The target was a sulfurtransferase of the TusA family. Its binding site was mostly helical, combining a hydrophobic patch with charged side chains and a few loop residues.

Target sequence: MEADQTLDAKGLQCPMPLVKAQKAIKKMKSGEILKIVTNDSGSYSDIPAWAKTTGNKLIERKEEEGMYIFWIQKS

Starting antibody Fv: VH: EVQLVQSGAEVKKPGSSVKVSCKASGGSFSNYGYSWVRQAPGQGLEWMGVIIPLLDISNYAQKFQGRVTITADESTSTAYMELSSLRSEDTAVYYCARGSGPLFRGWLAYWGQGTLVTVSS VL: NFMLTQPHSVSESPGKTVTISCTRSSGSFGSKNVQWYQQRPGSAPTTVIYEANKRPSGVPDRFSGSIDSSSNSASLTISGLKTEDEADYYCQSSDGVTLIRVFGGGTKLTVL

Modelled complex:
């Protein structure tokens, strides 16, 4: 899936993937897609909850070989 | 050891507001969710809302939307719940509770002692 | 938006087993989206079951929990009932996306 911005958060532990995701999406325009890549297992539930709570849309969530990948559309 | 200590009991008149504090100690403050739960006399538990101070994100139960404001002061490790336009049915014990895990995760593992708010004319 | 329904009261004799039900009106519990809290008079609630069937440290193994997906219900089971188990019990679940939490109405357990 294509994205307008990519955040590589591999190697980061809670809460840093979300802190960086929030900084990244704040700079984006409505309708743009942020791709987030992390290997922090807590992010699997935290990123969808964060997206919903902040009014953004989770387009897709994937788990591949210990990595978690998210596509979030800014509203 | 995580502890949540709440402000003392309050007596309020209808139409006024109340602000209850919840001071956290025994761990980091900002990266957890702090929920507020109330219990009217003889009644069940009712979840009101949550704040995650690190993200400055609050979310409220639909019933309280527009009347409740949940805030945090990171410098004092204190969460606050303010309820406005008080009515007699808002008479309750108000609890703060912290999640067992960071951010959005976990169950309500740590509870304050409760704060009785009495609304009477 | 959903509701959790519990029986108002249950009673059972010391040494026996009691089960308290919790039915979710819409959406699924999934495999683990229920917690159980115990509240004694004058005290804050404490957790006895999290993630459907797990016990926090210090909670005796006579407390157990389960989910029945076909009826969209959860159960708290207390075996070997003791008089100290007399309390109010609340189930709690969430909207798994927004983490808004909902409590059941509570069940008063009487140990006779």
């Amino acid at each position: 899936m294509e994205a307008d911005q990519t955040l590589d958060a591999k190697g980061l532990q809670c809460p840093m993937p979300l802190v960086k995701a929030q900084k990244a999406i704040k700079k984006m325009k409505s309708g743009e897609i942020l791709k987030i890549v992390t290997n922090d297992s807590g992010s699997y539930s935290d990123i969808p909850a964060w997206a919903k709570t902040t009014g953004n849309k989770l387009i897709e969530r994937k788990e591949e070989e210990g990595m978690y990948i998210f596509w979030i559309q800014k509203s | 050891e995580v502890q949540l200590v709440q402000s003392g009991a309050e007596v309020k008149k209808p139409g006024s507001s109340v602000k209850v504090s919840c001071k956290a100690s025994g761990g980091s403050f900002s990266n957890y969710g702090y929920s507020w739960v109330r219990q009217a006399p003889g009644q069940g538990l009712e979840w009101m809302g949550v704040i995650i101070p690190l993200l400055d994100i609050s979310n409220y139960a639909q019933k309280f939307q527009g009347r409740v404001t949940i805030t945090a002061d990171e410098s004092t490790s204190t969460a606050y719940m303010e309820l406005s336009s008080l009515r007699s049915e808002d008479t309750a014990v108000y609890y703060c509770a912290r999640g067992s895990g960071p951010l959005f995760r976990g169950w309500l593992a740590y509870w304050g002692q409760g704060t009785l708010v009495t609304v009477s004319s | 938006n959903f509701m959790l329904t519990q029986p108002h009261s249950v009673s059972e004799s010391p040494g026996k087993t009691v089960t308290i039900s919790c039915t979710r009106s819409s959406g699924s519990f999934g495999s683990k989206n229920v917690q159980w809290y115990q509240q004694r008079p004058g005290s804050a609630p404490t957790t006895v079951i999290y993630e459907a069937n797990k016990r926090p440290s210090g909670v005796p193994d006579r407390f157990s929990g389960s989910i029945d997906s076909s009826s969209n219900s959860a159960s708290l089971t207390i075996s070997g009932l003791k008089t100290e188990d007399e309390a109010d019990y609340y189930c709690q679940s969430s909207d798994g996306v927004t983490l808004i939490r909902v409590f059941g109405g509570g069940t008063k357990l009487t140990v006779l």

Every structure and binding outcome here came from computation rather than measurement. H: and L: mark the antibody's heavy and light chains, each numbered sequentially; target residues have no prefix.

## Candidate 1

The first mutations were H:I57S, L:V97Q and L:T98E. The isoleucine, in CDR-H2, had rested on T53 and T54, and both CDR-L3 residues on K52. Predicted affinity was far lower than for the starting design. No reliable pose emerged, though losing nonpolar surface may have hurt.

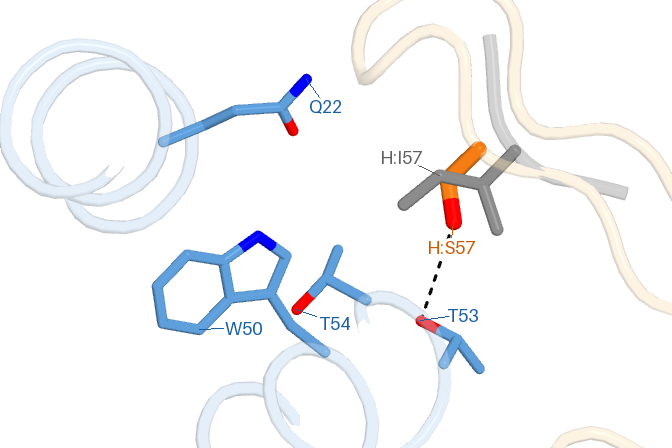
H:I57S is shown near Q22, W50, T53 and T54, with the old side chain gray, the new orange and target residues blue. Here and below, any dashes link polar atoms that lie close in one sampled model; the discussion ignores those that don't recur across predictions.

## Candidate 2

Next came H:L55D, H:I57V and H:R105D. H:L55 had made a backbone hydrogen bond to Q22, H:I57 had touched T53 and T54, and H:R105 in CDR-H3 had formed a salt bridge with D46. The combination was predicted to be severely damaging. Its pose was uncertain, but an aspartate facing D46 could have turned attraction into repulsion.

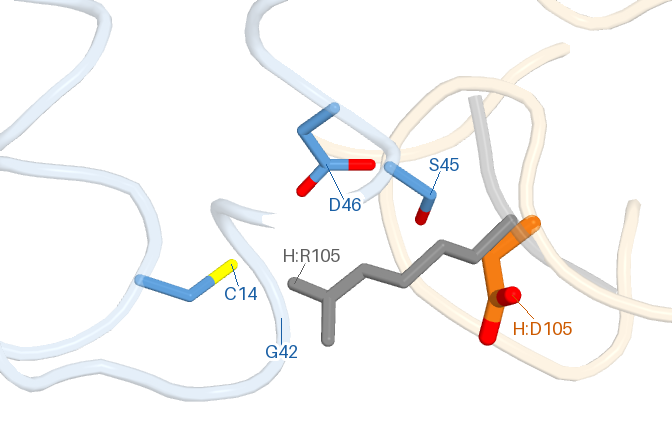
H:R105D is overlaid on the earlier pose beside C14, G42 and D46.

## Candidate 3

H:I57Y, H:P102F and H:L103R enlarged three side chains. H:I57 had met T53 and T54, H:P102 had met C14, and H:L103 had covered C14, P15, L18 and D46. By the score, this was far inferior to the start. Without a dependable pose, crowding or a buried charge remained guesses.

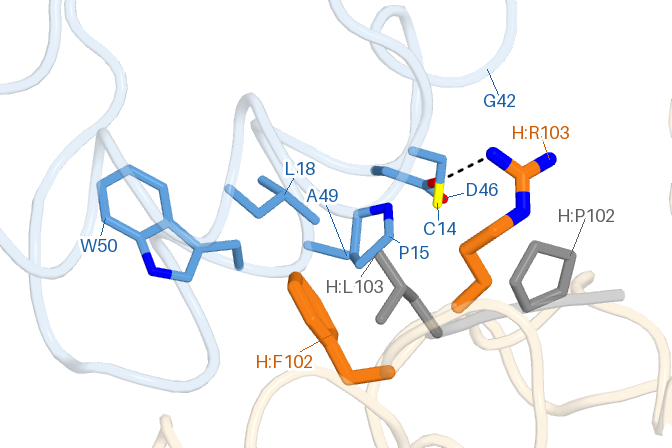
H:L103R and H:P102F appear with C14, P15, L18 and D46.

## Candidate 4

This candidate combined H:L103F, H:F104W and L:T98Q. H:F104 had nestled among L18, D46, A49 and W50, with H:L103 also on L18 and L:T98 on K52. Predicted affinity was lower than at the start. The complex could not be placed confidently; perhaps two enlarged neighbours needed too much room.

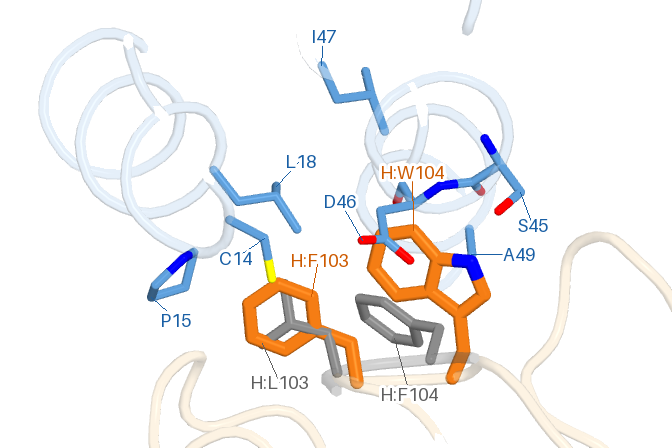
H:F104W and H:L103F are superimposed on the earlier pose near P15, L18 and D46.

## Candidate 5

H:L55W added bulk at the Q22 contact, while H:F104I removed the ring lying against L18 and W50. The pair was far inferior to the start by the score. No trustworthy pose resulted, but lost aromatic packing was a plausible cause.

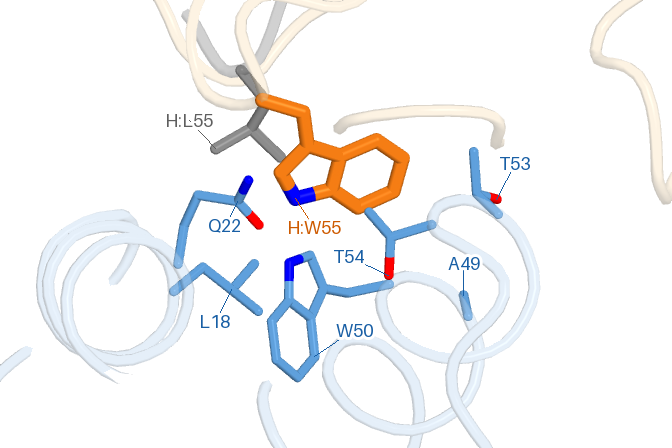
H:L55W is drawn with L18, Q22 and W50.

## Candidate 6

H:L55V, H:P102D and H:F104L changed residues that had touched Q22, C14 and the L18/W50 patch, respectively. Predicted affinity fell far below that of the start. The geometry was unresolved, although this candidate also lacked the aromatic ring and might have brought an acid near D46.

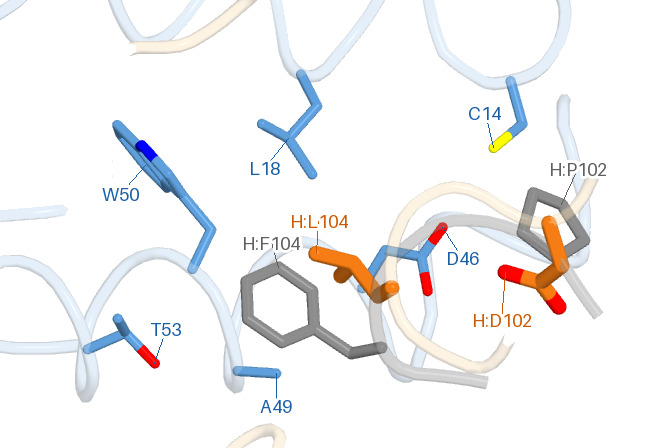
H:F104L and H:P102D are shown with C14, L18, D46 and W50.

## Candidate 7

H:I57P, H:F104Y and H:R105K altered the contact with T53 and T54, the ring against W50, and the salt bridge to D46. Together they were predicted to be highly damaging, leaving the start as the best design so far. With no convincing pose, one could only suspect that proline distorted CDR-H2 or that lysine poorly mimicked arginine.

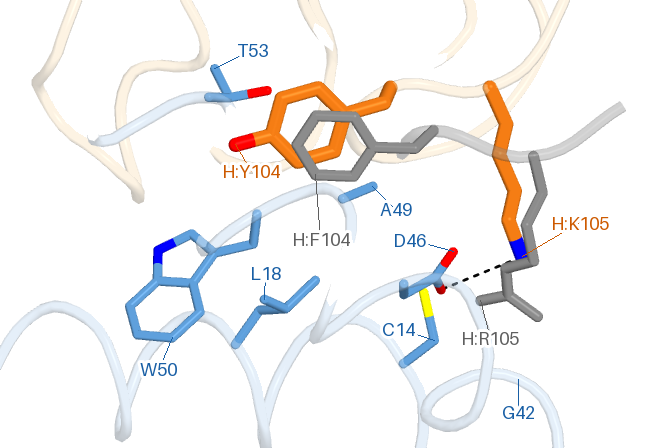
H:F104Y and H:R105K appear beside L18, G42, D46 and W50.

## Candidate 8

Here H:F104W, at the L18/W50 patch, joined L:N53S and L:V97D. L:N53 had lacked a stable contact, and L:V97 had leaned on K52. The set was predicted to be tolerated, roughly matching the start, and was not kept. Tryptophan retained phenylalanine's partners, L:D97 touched A49, and L:S53 stayed unengaged. H:I57 lost T53, while H:P102 and H:L103 lost C14, possibly cancelling any gain.

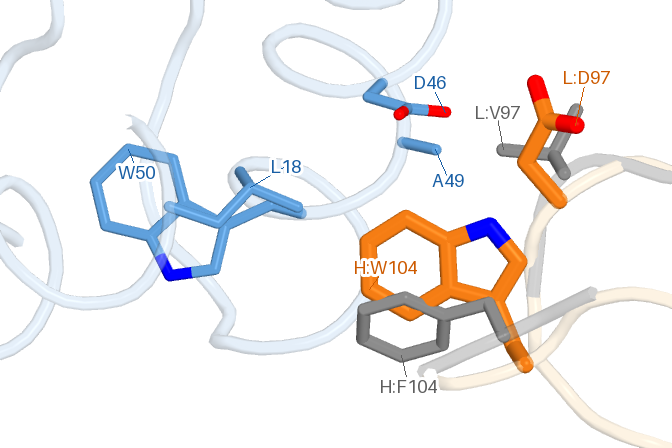
H:F104W and L:V97D are shown near D46, A49 and W50, with the old binder overlaid on the new pose.

## Candidate 9

H:F104W returned at the same patch, with H:N31Y and L:L99I. H:N31, in CDR-H1, had held no steady contact, and L:L99 had touched A49. Predicted affinity was higher, making this the best design so far. H:Y31 reached P15, H:W104 added a hydrogen bond to D46, and both L:I99 and H:N59 met T53. These gains may have outweighed packing lost by other residues at T53, C14 and G42. Unlike phenylalanine, tryptophan has a ring NH to donate, but no single mutation could be credited.

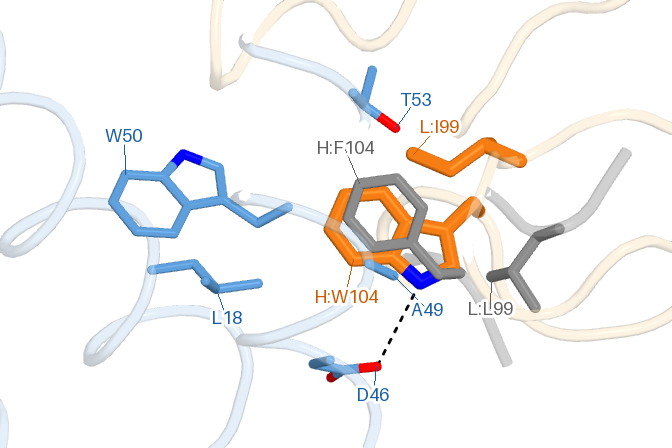
H:F104W and L:L99I are drawn with D46, A49, W50 and T53.

## Candidate 10

On that background, H:L54V shortened a side chain spanning P15 and V19, and H:P102D replaced the proline against C14. The result was inferior by the score. Valine reached only V19, H:D102 lay near D46, and the hydrogen bond from H:W104 disappeared. Repulsion between the acids probably contributed, despite a new hydrogen bond from H:R105 to S45.

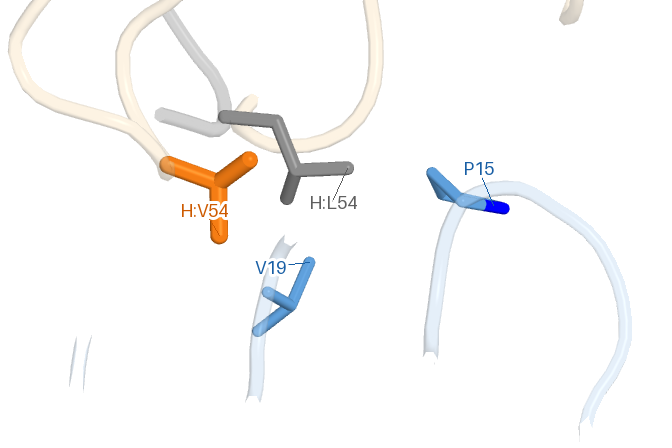
H:L54V appears beside P15 and V19.

## Candidate 11

H:L54I and H:I57L swapped isomers in CDR-H2. H:L54 had covered P15 and V19, whereas H:I57 only grazed Q22, T53 and T54 in candidate 9. The pair was predicted to be advantageous and was carried forward. H:I54 held V19, and H:L57 settled against T53. Elsewhere, H:L103 regained C14, while H:R105 regained G42 and added a salt bridge to D40. The altered branching may have helped CDR-H3 seat more closely.

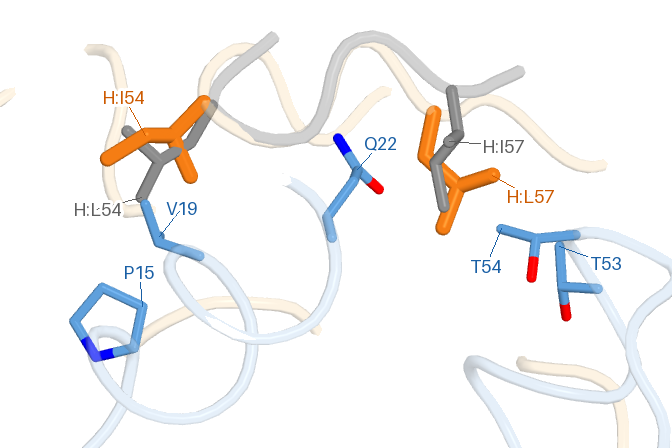
H:I57L and H:L54I are shown with P15, V19, T53 and T54.

## Candidate 12

The mutations were H:Y31L, H:S58I and L:V97K. The tyrosine had rested on P15, the serine had brushed T53, and the valine had touched K52. Against candidate 11, predicted affinity was much lower. H:L31 kept P15, H:I58 found no steady partner, and L:K97 met A49. Packing at Q22 and C14 was lost, which may have outweighed a new salt bridge between H:D56 and K26. A positive charge near K52 could also have been unfavorable.

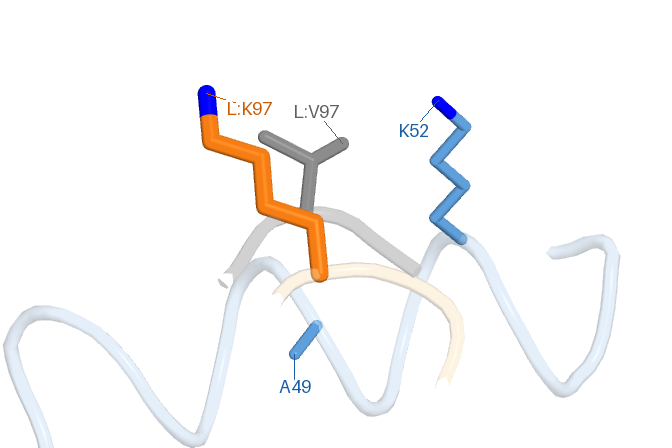
L:V97K is drawn with A49 and K52.

## Candidate 13

L:S94N, L:G96P and L:V97D all lay in CDR-L3. The serine had no lasting contact, the glycine had skimmed A49, and the valine had rested on K52. This candidate was superior to candidate 11 by the score, and all three mutations were kept. L:N94 remained unengaged, L:P96 grazed S45 and A49, and L:D97 grazed A49 and K52. Such faint contacts did not explain the gain; proline may have stiffened the loop, or aspartate complemented the charge of K52.

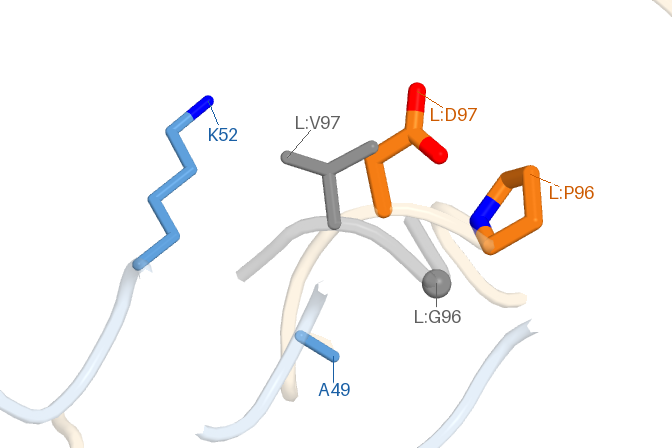
L:V97D and L:G96P appear near A49 and K52.

## Candidate 14

H:L55I was paired with L:I99Y. H:L55 had lain against L18, V19 and Q22, and L:I99 against A49 and T53. Relative to candidate 13, the change was predicted to be strongly damaging. H:I55 preserved its contacts, but L:Y99 lost T53. The H:W104 hydrogen bond to D46 and the H:R105 salt bridge to D40 also vanished, suggesting that the new shapes disturbed CDR-H3.

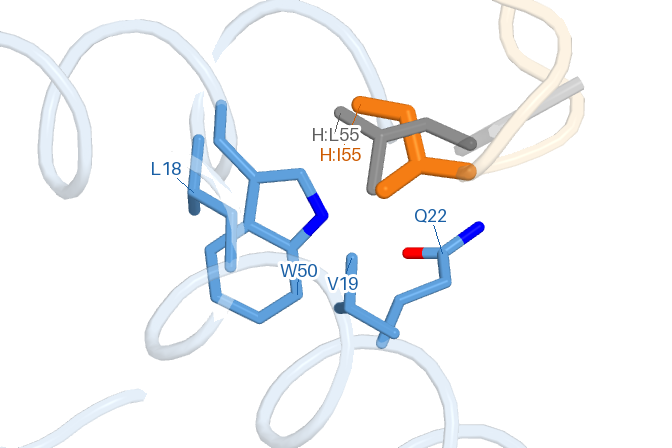
H:L55I is shown among L18, V19, Q22 and W50.

## Candidate 15

H:I54V, H:L57T and L:I99S trimmed three side chains. H:I54 had touched V19, H:L57 had covered T53 and T54, and L:I99 had spanned A49 and T53. Predicted affinity was far lower than for candidate 13. Valine kept V19, threonine held only T53, and serine scarcely reached A49. Although H:L103 gained D46, H:W104 lost L18 and its hydrogen bond, perhaps because the surrounding hydrophobic support had thinned.

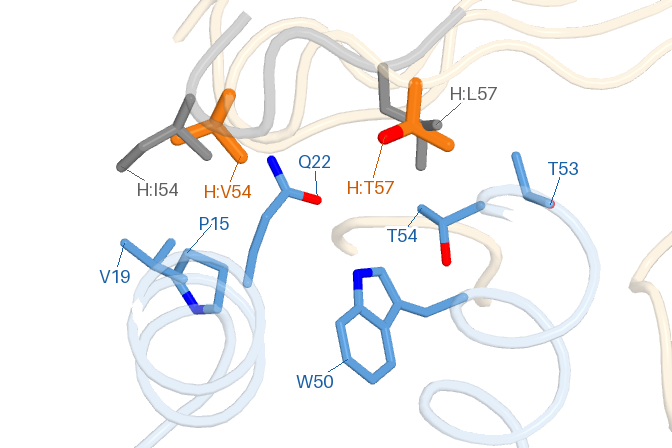
H:L57T and H:I54V are drawn with V19, T53 and T54.

## The resulting design

Candidate 13 was the best overall, with far higher predicted affinity than the start and a confidently modelled interface. It carried H:N31Y, H:L54I, H:I57L, H:F104W, L:S94N, L:G96P, L:V97D and L:L99I.

Final sequence: VH: EVQLVQSGAEVKKPGSSVKVSCKASGGSFSYYGYSWVRQAPGQGLEWMGVIIPILDLSNYAQKFQGRVTITADESTSTAYMELSSLRSEDTAVYYCARGSGPLWRGWLAYWGQGTLVTVSS VL: NFMLTQPHSVSESPGKTVTISCTRSSGSFGSKNVQWYQQRPGSAPTTVIYEANKRPSGVPDRFSGSIDSSSNSASLTISGLKTEDEADYYCQSNDPDTIIRVFGGGTKLTVL

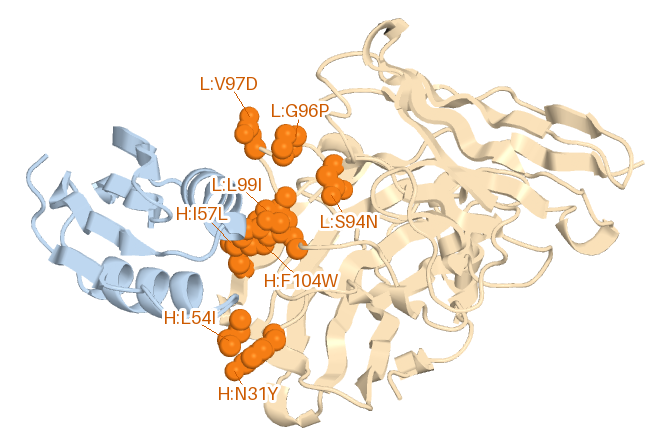
The final complex shows the target in pale blue and the binder in pale orange, with mutated side chains as orange spheres.

Because mutations always came in groups, preferences at individual positions remained inferences. At the centre, the predictions favored H:P102 and H:L103 against C14, an aromatic at H:104, preferably tryptophan, against L18 and W50, and H:R105 pairing with D40 and D46.

Around that core, they favored tyrosine at H:31 over P15, and leucine or isoleucine at H:54, H:55, H:57 and L:99 along the helices, where the particular isomer appeared to matter. In CDR-L3, they favored proline at L:96 with aspartate at L:97. They disfavored combinations that put acids near D46 or lysine near K52, removed the central aromatic ring, enlarged H:L103, or traded the surrounding hydrophobic side chains for small polar ones.